# Shaping a minibinder against a DUF1062 protein

The target is a DUF1062 domain-containing protein from Eubacteriales, possibly just one domain of it: MKTANKNDFGKSPEIKQITWEARCLSAPAVRKYCKKCGRKTDFVSSGQFRINAQKKSLDIWLIYRCAACKTSWNAEVFSRISPQRMPDGMLERFTRNDETLAAQYAMDCDFLRRNGVDPGTPSYNVSGEEFSLEEQVVLTIKSPQALPVKVSAIIREKLKLSQRVFSDLASEGKIRSIPEKDLNKCRLNHGIIVIFN

The starting design is an 83-residue helical minibinder: MSIEILISALKQIAIKDEKDIKPAVDIVEEVQKFLKKNPEDKEKLKKEAEKNKKLKELVDLILKNPKVNEELIEELKKFAIEN

Folding the sequences together gives this model.
Amino acid sequence: MKTANKNDFGKSPEIKQITWEARCLSAPAVRKYCKKCGRKTDFVSSGQFRINAQKKSLDIWLIYRCAACKTSWNAEVFSRISPQRMPDGMLERFTRNDETLAAQYAMDCDFLRRNGVDPGTPSYNVSGEEFSLEEQVVLTIKSPQALPVKVSAIIREKLKLSQRVFSDLASEGKIRSIPEKDLNKCRLNHGIIVIFN
Amino acid sequence: MSIEILISALKQIAIKDEKDIKPAVDIVEEVQKFLKKNPEDKEKLKKEAEKNKKLKELVDLILKNPKVNEELIEELKKFAIEN
Repeated sequence: MKTANKNDFGKSPEIKQITWEARCLSAPAVRKYCKKCGRKTDFVSSGQFRINAQKKSLDIWLIYRCAACKTSWNAEVFSRISPQRMPDGMLERFTRNDETLAAQYAMDCDFLRRNGVDPGTPSYNVSGEEFSLEEQVVLTIKSPQALPVKVSAIIREKLKLSQRVFSDLASEGKIRSIPEKDLNKCRLNHGIIVIFN
Repeated sequence: MSIEILISALKQIAIKDEKDIKPAVDIVEEVQKFLKKNPEDKEKLKKEAEKNKKLKELVDLILKNPKVNEELIEELKKFAIEN
């Protein structure tokens, strides 16, 4: 806040501390060929696991469904795992279709890539106080789940900035991060600290 | 970068679980890098730390450990448990 300091005698701090929360609204769909539809469609996690016991081994999948025709595709979580090799309580979470666990897998890029698919962009919202580009701000952006969305997209959408304006401010050092990252490319995951001015 | 901005970032550290550890370490490391280049600002950091018990604990930990190391990370994990 510089306007109150035109005379600036005794200089007071003007750094605002602002926190935004980015929250995933739904797990991302994955693009996959649907045999029943005869084309690539969006598949969406059902939030439900399938468990098959064969002798002393378990196979576990997360069930996906075609958004168009509802046919299922099962994404492999474990193949032929011994129950003793699981952390205590983990089999129970699969059995009861623990919502947090299912969401974690549906957001896990490595899990999806092991199953031959790439995740789409999750739908999300961002809450928190807006501010003007003239303010000196330490902005913390947080997400309760790993959110693989570009930090630049989050900031541009929330503050209504064009890509050109964002890029100019970043190149001038007026938007930067701790630690220093390329704000045009980096993704939020769990959080980032962004410094304005 | 200014020491005032870094102090503000330190004040914002909130560690509730494991995922908060890395952002906290990143801030601490940035403070350590800054103080290496600007040793005169160490006194300003100490002065601000005296105004806030939580900040004081973080600053003492930072000054005790001139680099990020395993001991510092374990102390940050303890900080999270206490909060």

The site lies mostly on the target's strands, where Val138, Ile178, Ile193 and Ile195 offer nonpolar surface beside polar Gln17, Thr140 and Lys142. From the binder's first helix, Ile5 meets target Ile195, Ser8 hydrogen-bonds to target Gln17, and Gln12 reaches target Gln17, Val138 and Thr140. From its second helix, Lys19, Asp26, Ile27 and Glu30 line a stretch of the target running from Pro144 and His190 to Ile178.

All the structures and binding outcomes we discuss are computed by a model, and none is measured. Each variant is built on the current lead, the best design up to that point, and compared with it.

## I27V

We begin with I27V, which ranks higher than the starting design. Binder Ile27, in the second helix, rests against target Ile193. Valine is one carbon shorter and only grazes target Ile178 and Ile193. Lighter contact does not obviously explain a gain, though a smaller side chain may let the helix settle more comfortably. This variant becomes the current lead.

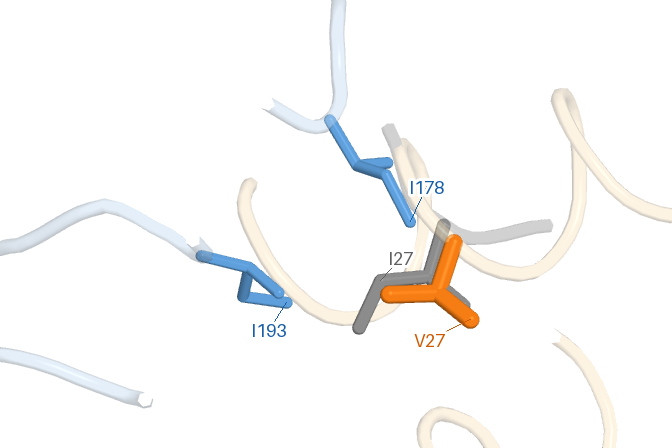
I27V beside target Ile178 and Ile193, with the old side chain gray, the new one orange and target residues blue. Here and below, any dashes link polar atoms that lie close in one sampled model; only those that persist from model to model count as bonds in the text.

## Q12Y and E30D

Next come Q12Y and E30D, and the predicted effect is strongly negative. In the lead, binder Gln12 hydrogen-bonds to target Thr140 and the backbone of Val138, while binder Glu30 lies against target Ile178. The variant cannot be placed reliably, so its contacts are unknown. A rigid ring may crowd the glutamine's space, or aspartate may be too short. We keep neither swap.

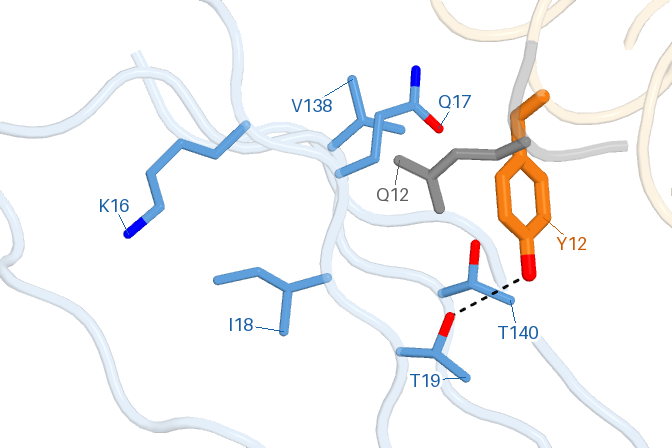
Q12Y among target residues including Gln17, Val138 and Thr140.

## P23L and E82K

With P23L and E82K, the design is superior by the score. Binder Pro23, in the second helix, merely brushes target Ile193. Leucine reaches across target Lys142, Gly191, Ile192 and Ile193, plausibly filling room left open by the glycine's lack of a side chain. Binder position 82, in the fifth helix, makes no lasting target contact as either residue. The contacts point toward leucine, but the swaps are not tested apart. Both enter the current lead.

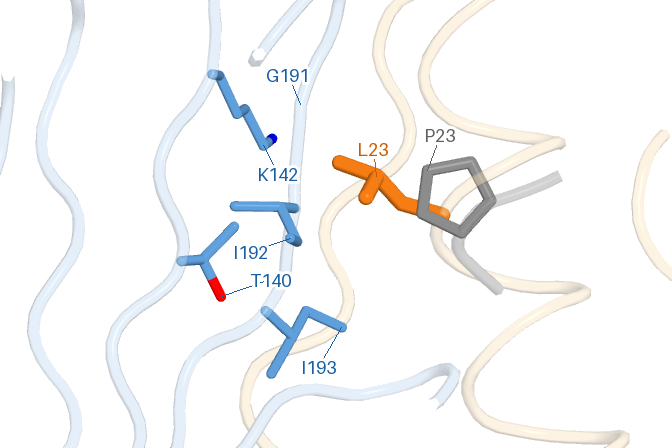
P23L with target Lys142, Gly191, Ile192 and Ile193.

## L23T and D26Y

The variant carrying L23T and D26Y ranks lower. Of the target residues that binder Leu23 covers, the shorter, more polar threonine retains only Ile193. Binder position 26 lies against target Pro179 as either aspartate or tyrosine, and binder Met1 picks up target Ile195. Lost coverage at 23 is a likely cost, although the tyrosine may contribute. The lead stands.

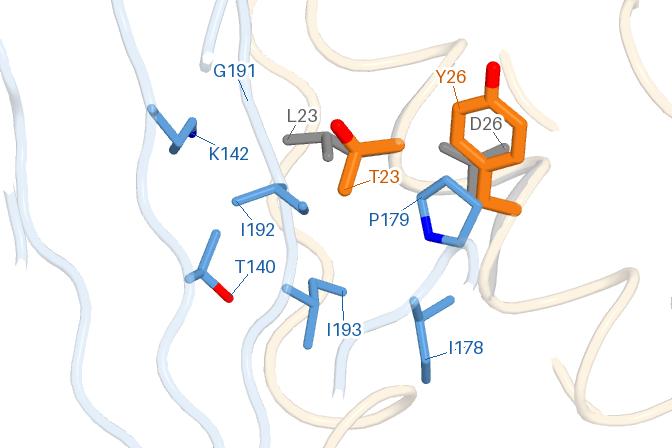
L23T and D26Y near target Lys142, Pro179 and Ile193.

## M1A and E4R

Together, M1A and E4R leave the ranking about level. At the binder's tip, alanine gives up Met1's faint touch on target Ile178. In the first helix, Glu4 only skims target Ile15, whereas the longer arginine lies along it and hydrogen-bonds to the backbone of target Pro13. A gain and a loss could be cancelling. Neither swap is carried forward.

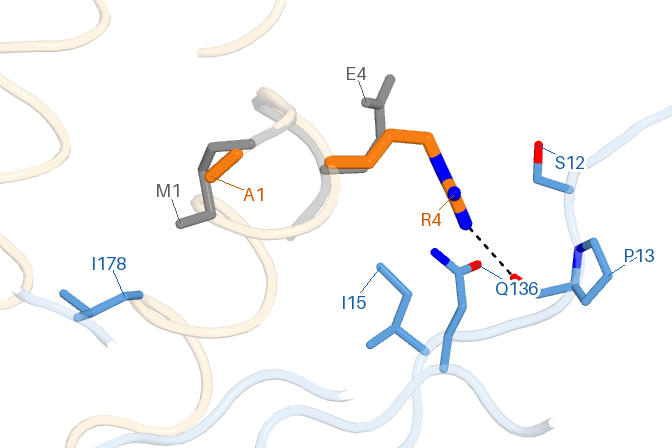
E4R and M1A with target Pro13, Ile15 and Ile178.

## I5L and E30P

For I5L with E30P, the predicted effect is negative. Leucine at binder position 5 keeps isoleucine's contact with target Ile195 and adds target Ile15 and Gln136. Proline at 30 still meets target Ile178, so the contacts do not explain the decline. Proline lacks the backbone hydrogen that helices rely on and may strain the second helix, but we cannot clear the leucine. Both are dropped.

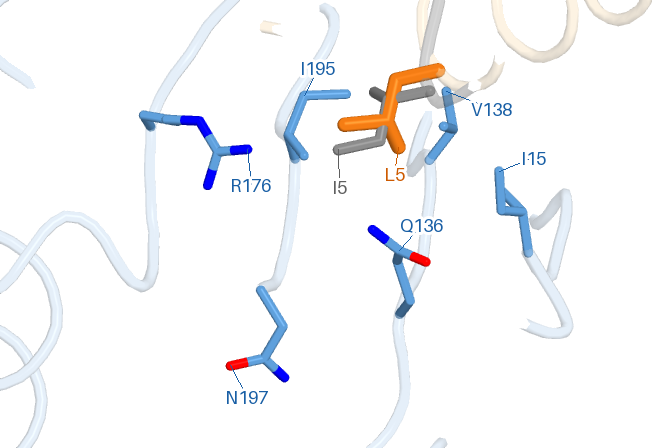
I5L near target Ile15, Gln136 and Ile195.

## Q12M

Q12M is roughly equal to the current lead by the score. Binder Gln12 here hydrogen-bonds to target Thr19 and Thr140 and to the backbone of Ile18 and Val138. Methionine forms none of these bonds, but nestles against target Gln17, Ile18 and Val138. Binder Ser8 also trades its bonds to target Gln17 for simple contact. A flexible side chain of similar size seems able to repay lost polar bonds through packing. Glutamine stays.

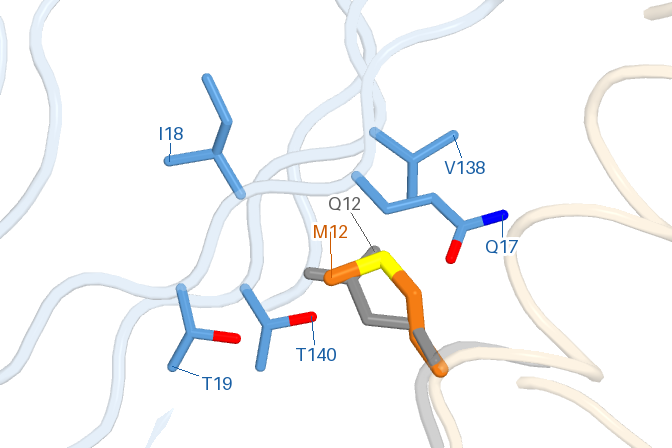
Q12M with target Gln17, Ile18, Thr19, Val138 and Thr140.

## S8V

The predicted effect of S8V is neutral. Binder Ser8, in the first helix, touches target Ile15 and hydrogen-bonds to target Gln17. Valine loses the hydrogen bonding but fits against target Ile15, Gln17 and Val138. Again, nonpolar contact appears to be a fair exchange on this mixed surface, and the lead keeps serine.

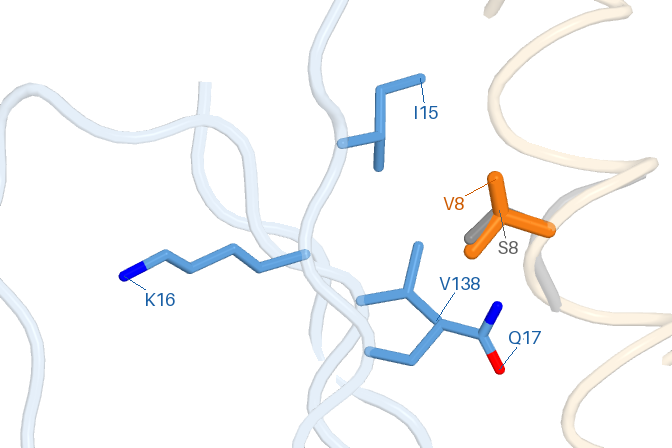
S8V beside target Ile15, Gln17 and Val138.

## E4D and L23F

Pair E4D with L23F and the design ranks far lower. In the lead, binder Glu4 has only a glancing contact with target Ile15, while binder Leu23 sits closely against the target around Gly191. No trustworthy arrangement emerges for the variant. The bulky ring at the more engaged position is the natural suspect, but this pair alone cannot establish that. We retain the lead.

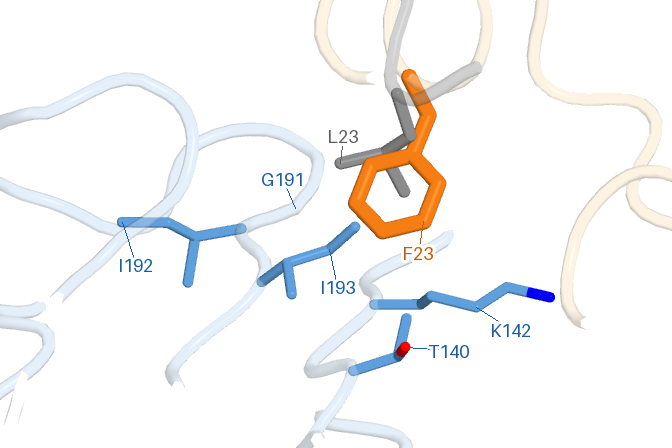
L23F near target Lys142, Gly191 and Ile193.

## K19T and V27F

Combining K19T and V27F gives a variant far inferior by the score. Binder Lys19 lies along target Pro144 and His190 and hydrogen-bonds to the Pro144 backbone. Threonine only skims target Lys142. Phenylalanine at 27 presses on target Ile178 and Ile193, and binder Glu30 gains target Pro179.

Elsewhere, binder Gln12 loses its bond to target Ile18 and its packing against Val138, and binder Ala14 loses its backbone bond to target Lys142. The ring may wedge the binder aside just as the lysine's anchor disappears. Neither swap is kept.

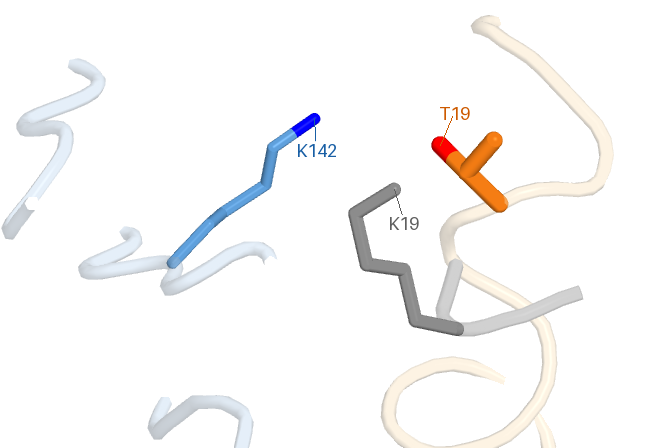
K19T near target Lys142, with the old binder laid onto the new pose.

## K19Y

On its own, K19Y ranks lower. Tyrosine finds no stable partner where binder Lys19 holds target Pro144 and His190. Target Lys142 also loses its contacts with binder Ala14, Asp20 and Leu23, forming a salt bridge with binder Glu18 instead. Lysine's flexible stalk and hydrogen-bonding tip seem to help position this whole region, so Lys19 remains.

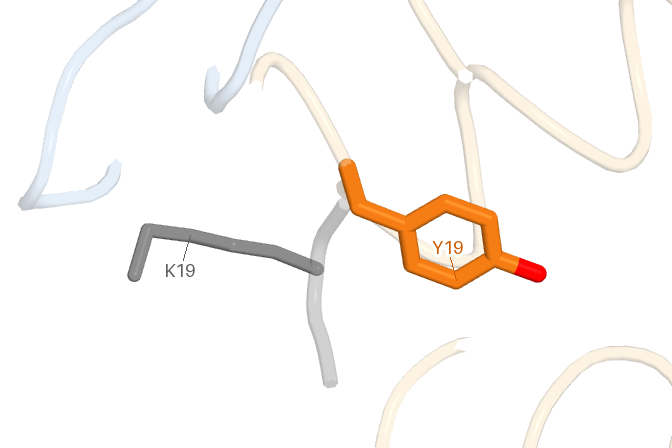
K19Y, with the old binder laid onto the new pose and no target residue close enough to draw.

## L23F

Now we take L23F alone, and the predicted effect is sharply negative. Phenylalanine keeps all of leucine's target partners and adds Thr140. Binder Met1 and Glu18 gain contacts too. But binder Gln12 loses its bonds to the backbone of target Ile18 and Val138, along with its packing against Val138. The ring probably takes up too much room and disturbs the neighboring helix's fit. This swap could account for the earlier result with E4D, and leucine stays.

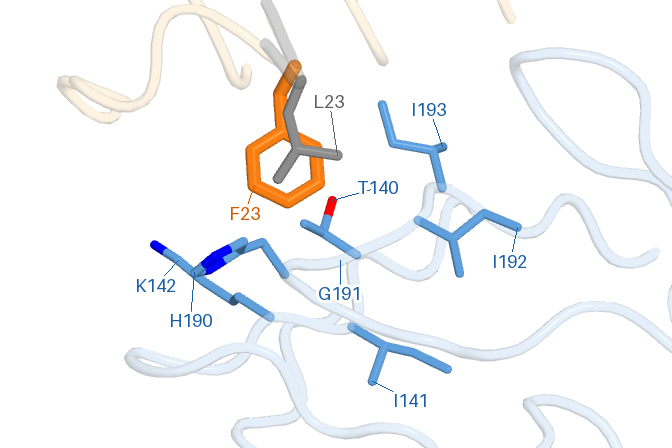
L23F among target Thr140, Lys142, Gly191, Ile192 and Ile193.

## E30K

E30K ranks about the same as the current lead. Lysine lies against target Ile178 just as binder Glu30 does, suggesting that the side chain's carbon stalk matters more than its charge. Binder Met1 gains target Ile195, while binder Ser8 and Leu23 lose their contacts with target Ile15 and Lys142, respectively. The swap is not adopted.

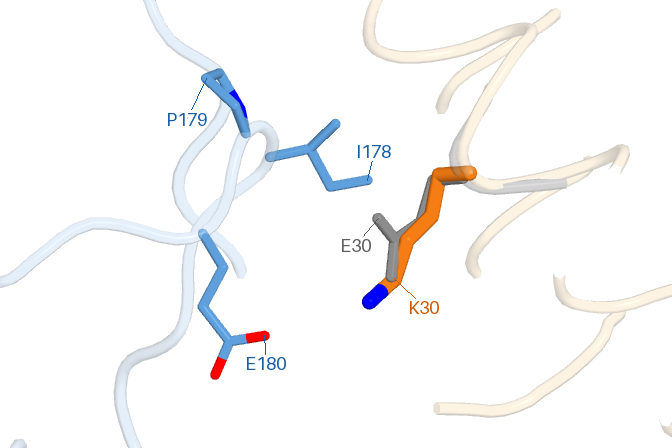
E30K beside target Ile178, Pro179 and Glu180.

## A14D

By the score, A14D makes no real difference. Binder position 14 sits in the loop between the first two helices and hydrogen-bonds to target Lys142 through its backbone, which aspartate does equally well. The added negative charge forms no salt bridge with that lysine. Alanine remains in the lead.

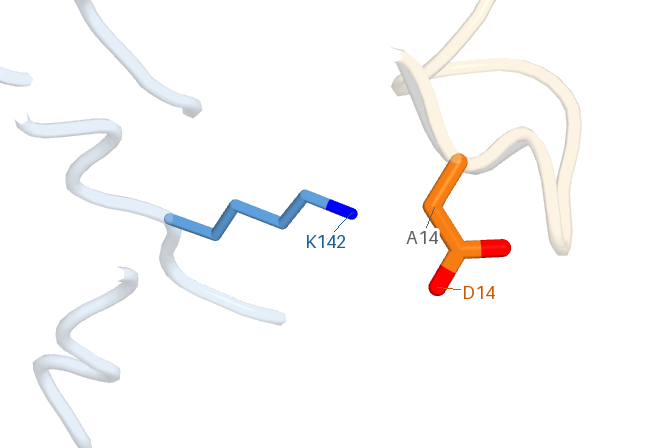
A14D next to target Lys142.

## D17E and L23A

The variant with D17E and L23A is much inferior by the score. Binder loop position 17 has no consistent target contact with either acid. Alanine at 23 reduces leucine's broad coverage to a faint touch on target Ile193, and target Lys142 loses its bond to binder Ala14 and its salt bridge with binder Asp20. An underfilled space at 23 is the likelier cause, though the loop swap is not isolated. We discard both.

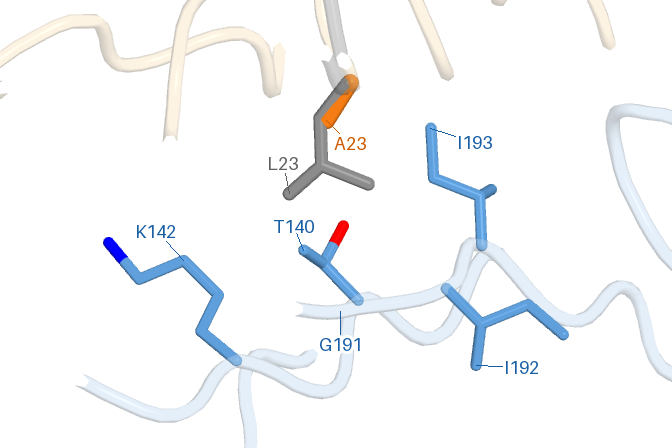
L23A with target Lys142, Gly191, Ile192 and Ile193.

## E30Q

With E30Q, the predicted effect is negligible. Glutamine preserves binder Glu30's length and its contact with target Ile178, while binder Met1 gains target Ile195. Negative, positive and neutral side chains have now fared alike here, so charge appears unimportant. The lead is unchanged.

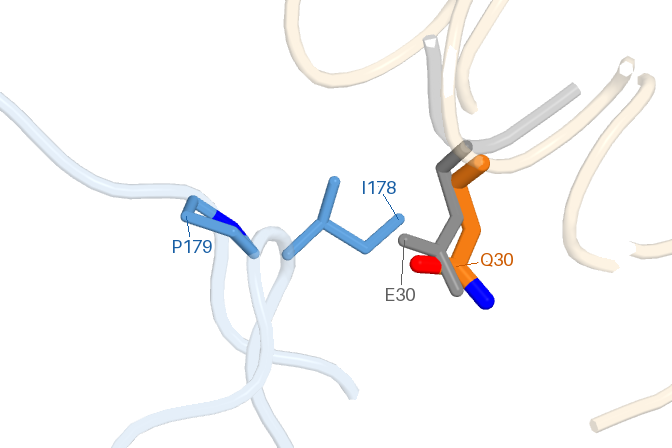
E30Q beside target Ile178 and Pro179.

## M1A

Taken singly, M1A ranks lower. Binder Met1 lightly touches target Ile178, and alanine just as lightly touches target Arg176. Such marginal contacts do not explain the drop. The earlier level result with E4R hints that arginine may have offset a cost of this swap. Methionine is retained.

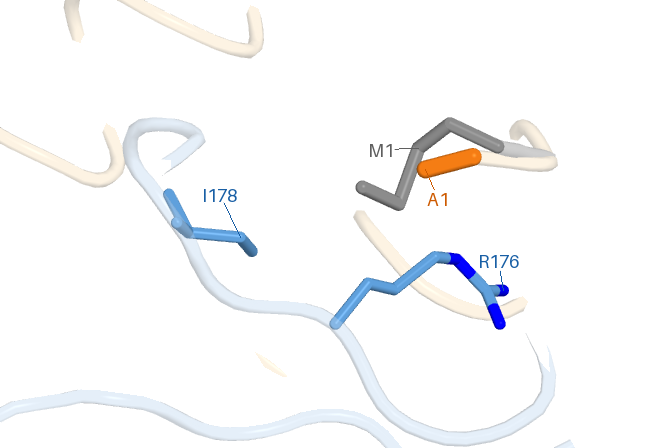
M1A near target Arg176 and Ile178.

## Q12A and D20A

For Q12A with D20A, the predicted effect is heavily negative. Alanine at binder position 12 only grazes target Gln17 and Thr140, supplying neither glutamine's hydrogen bonds nor methionine's bulk. Alanine at 20, in the second helix, removes the salt bridge to target Lys142.

Binder Ser8 gains packing but loses a bond to target Gln17, binder Ala14 loses its bond to target Lys142, and binder Lys19 no longer rests against target Pro144. Both helices appear loosened, and we cannot divide the cost between the swaps. The lead holds.

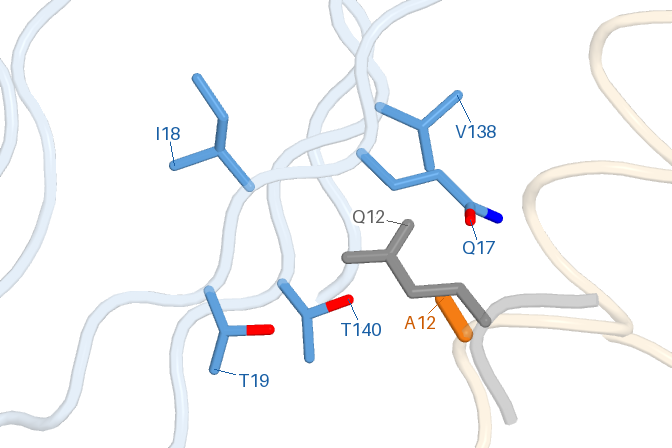
Q12A with target Gln17, Ile18, Thr19, Val138 and Thr140.

## The final design

The best design overall carries P23L, I27V and E82K: MSIEILISALKQIAIKDEKDIKLAVDVVEEVQKFLKKNPEDKEKLKKEAEKNKKLKELVDLILKNPKVNEELIEELKKFAIKN

It ranks far higher than the starting design, and its interface is predicted with confidence.

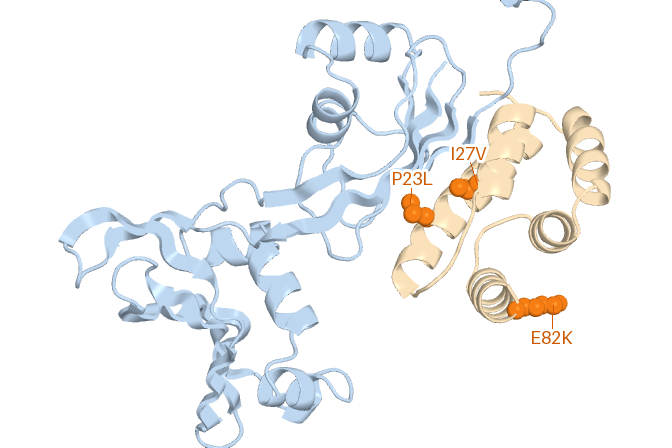
The whole final complex, with the target pale blue, the binder pale orange and the side chains that differ from the start as orange spheres.

## What this target wants

The predictions favor a medium-sized nonpolar side chain at binder position 23, with leucine covering the target around Gly191 and Ile193. Phenylalanine appears too large, and variants with alanine or threonine also fall behind. Nearby, at binder position 27, valine is preferred to isoleucine.

At binder position 12, they favor a long, flexible residue against the target's strands, either glutamine for hydrogen bonds or methionine for packing. They also favor keeping binder Lys19 against target Pro144 and His190, and preserving the bonds from binder Asp20 and the backbone at 14 to target Lys142.

Binder Ile5 and Asp26 complete the interface at target Ile195 and Pro179, and Met1 is worth retaining. There is more freedom at binder position 8 (serine or valine), 14 (alanine or aspartate) and 30 (glutamate, glutamine or lysine).

The predictions argue against aromatic rings at 19 and 23. With less certainty, because those swaps come in pairs, they discourage rings at 12 and 27, alanine at 12 and 20, and proline at 30. Throughout, they favor side chains that fill their own space while leaving neighboring contacts intact.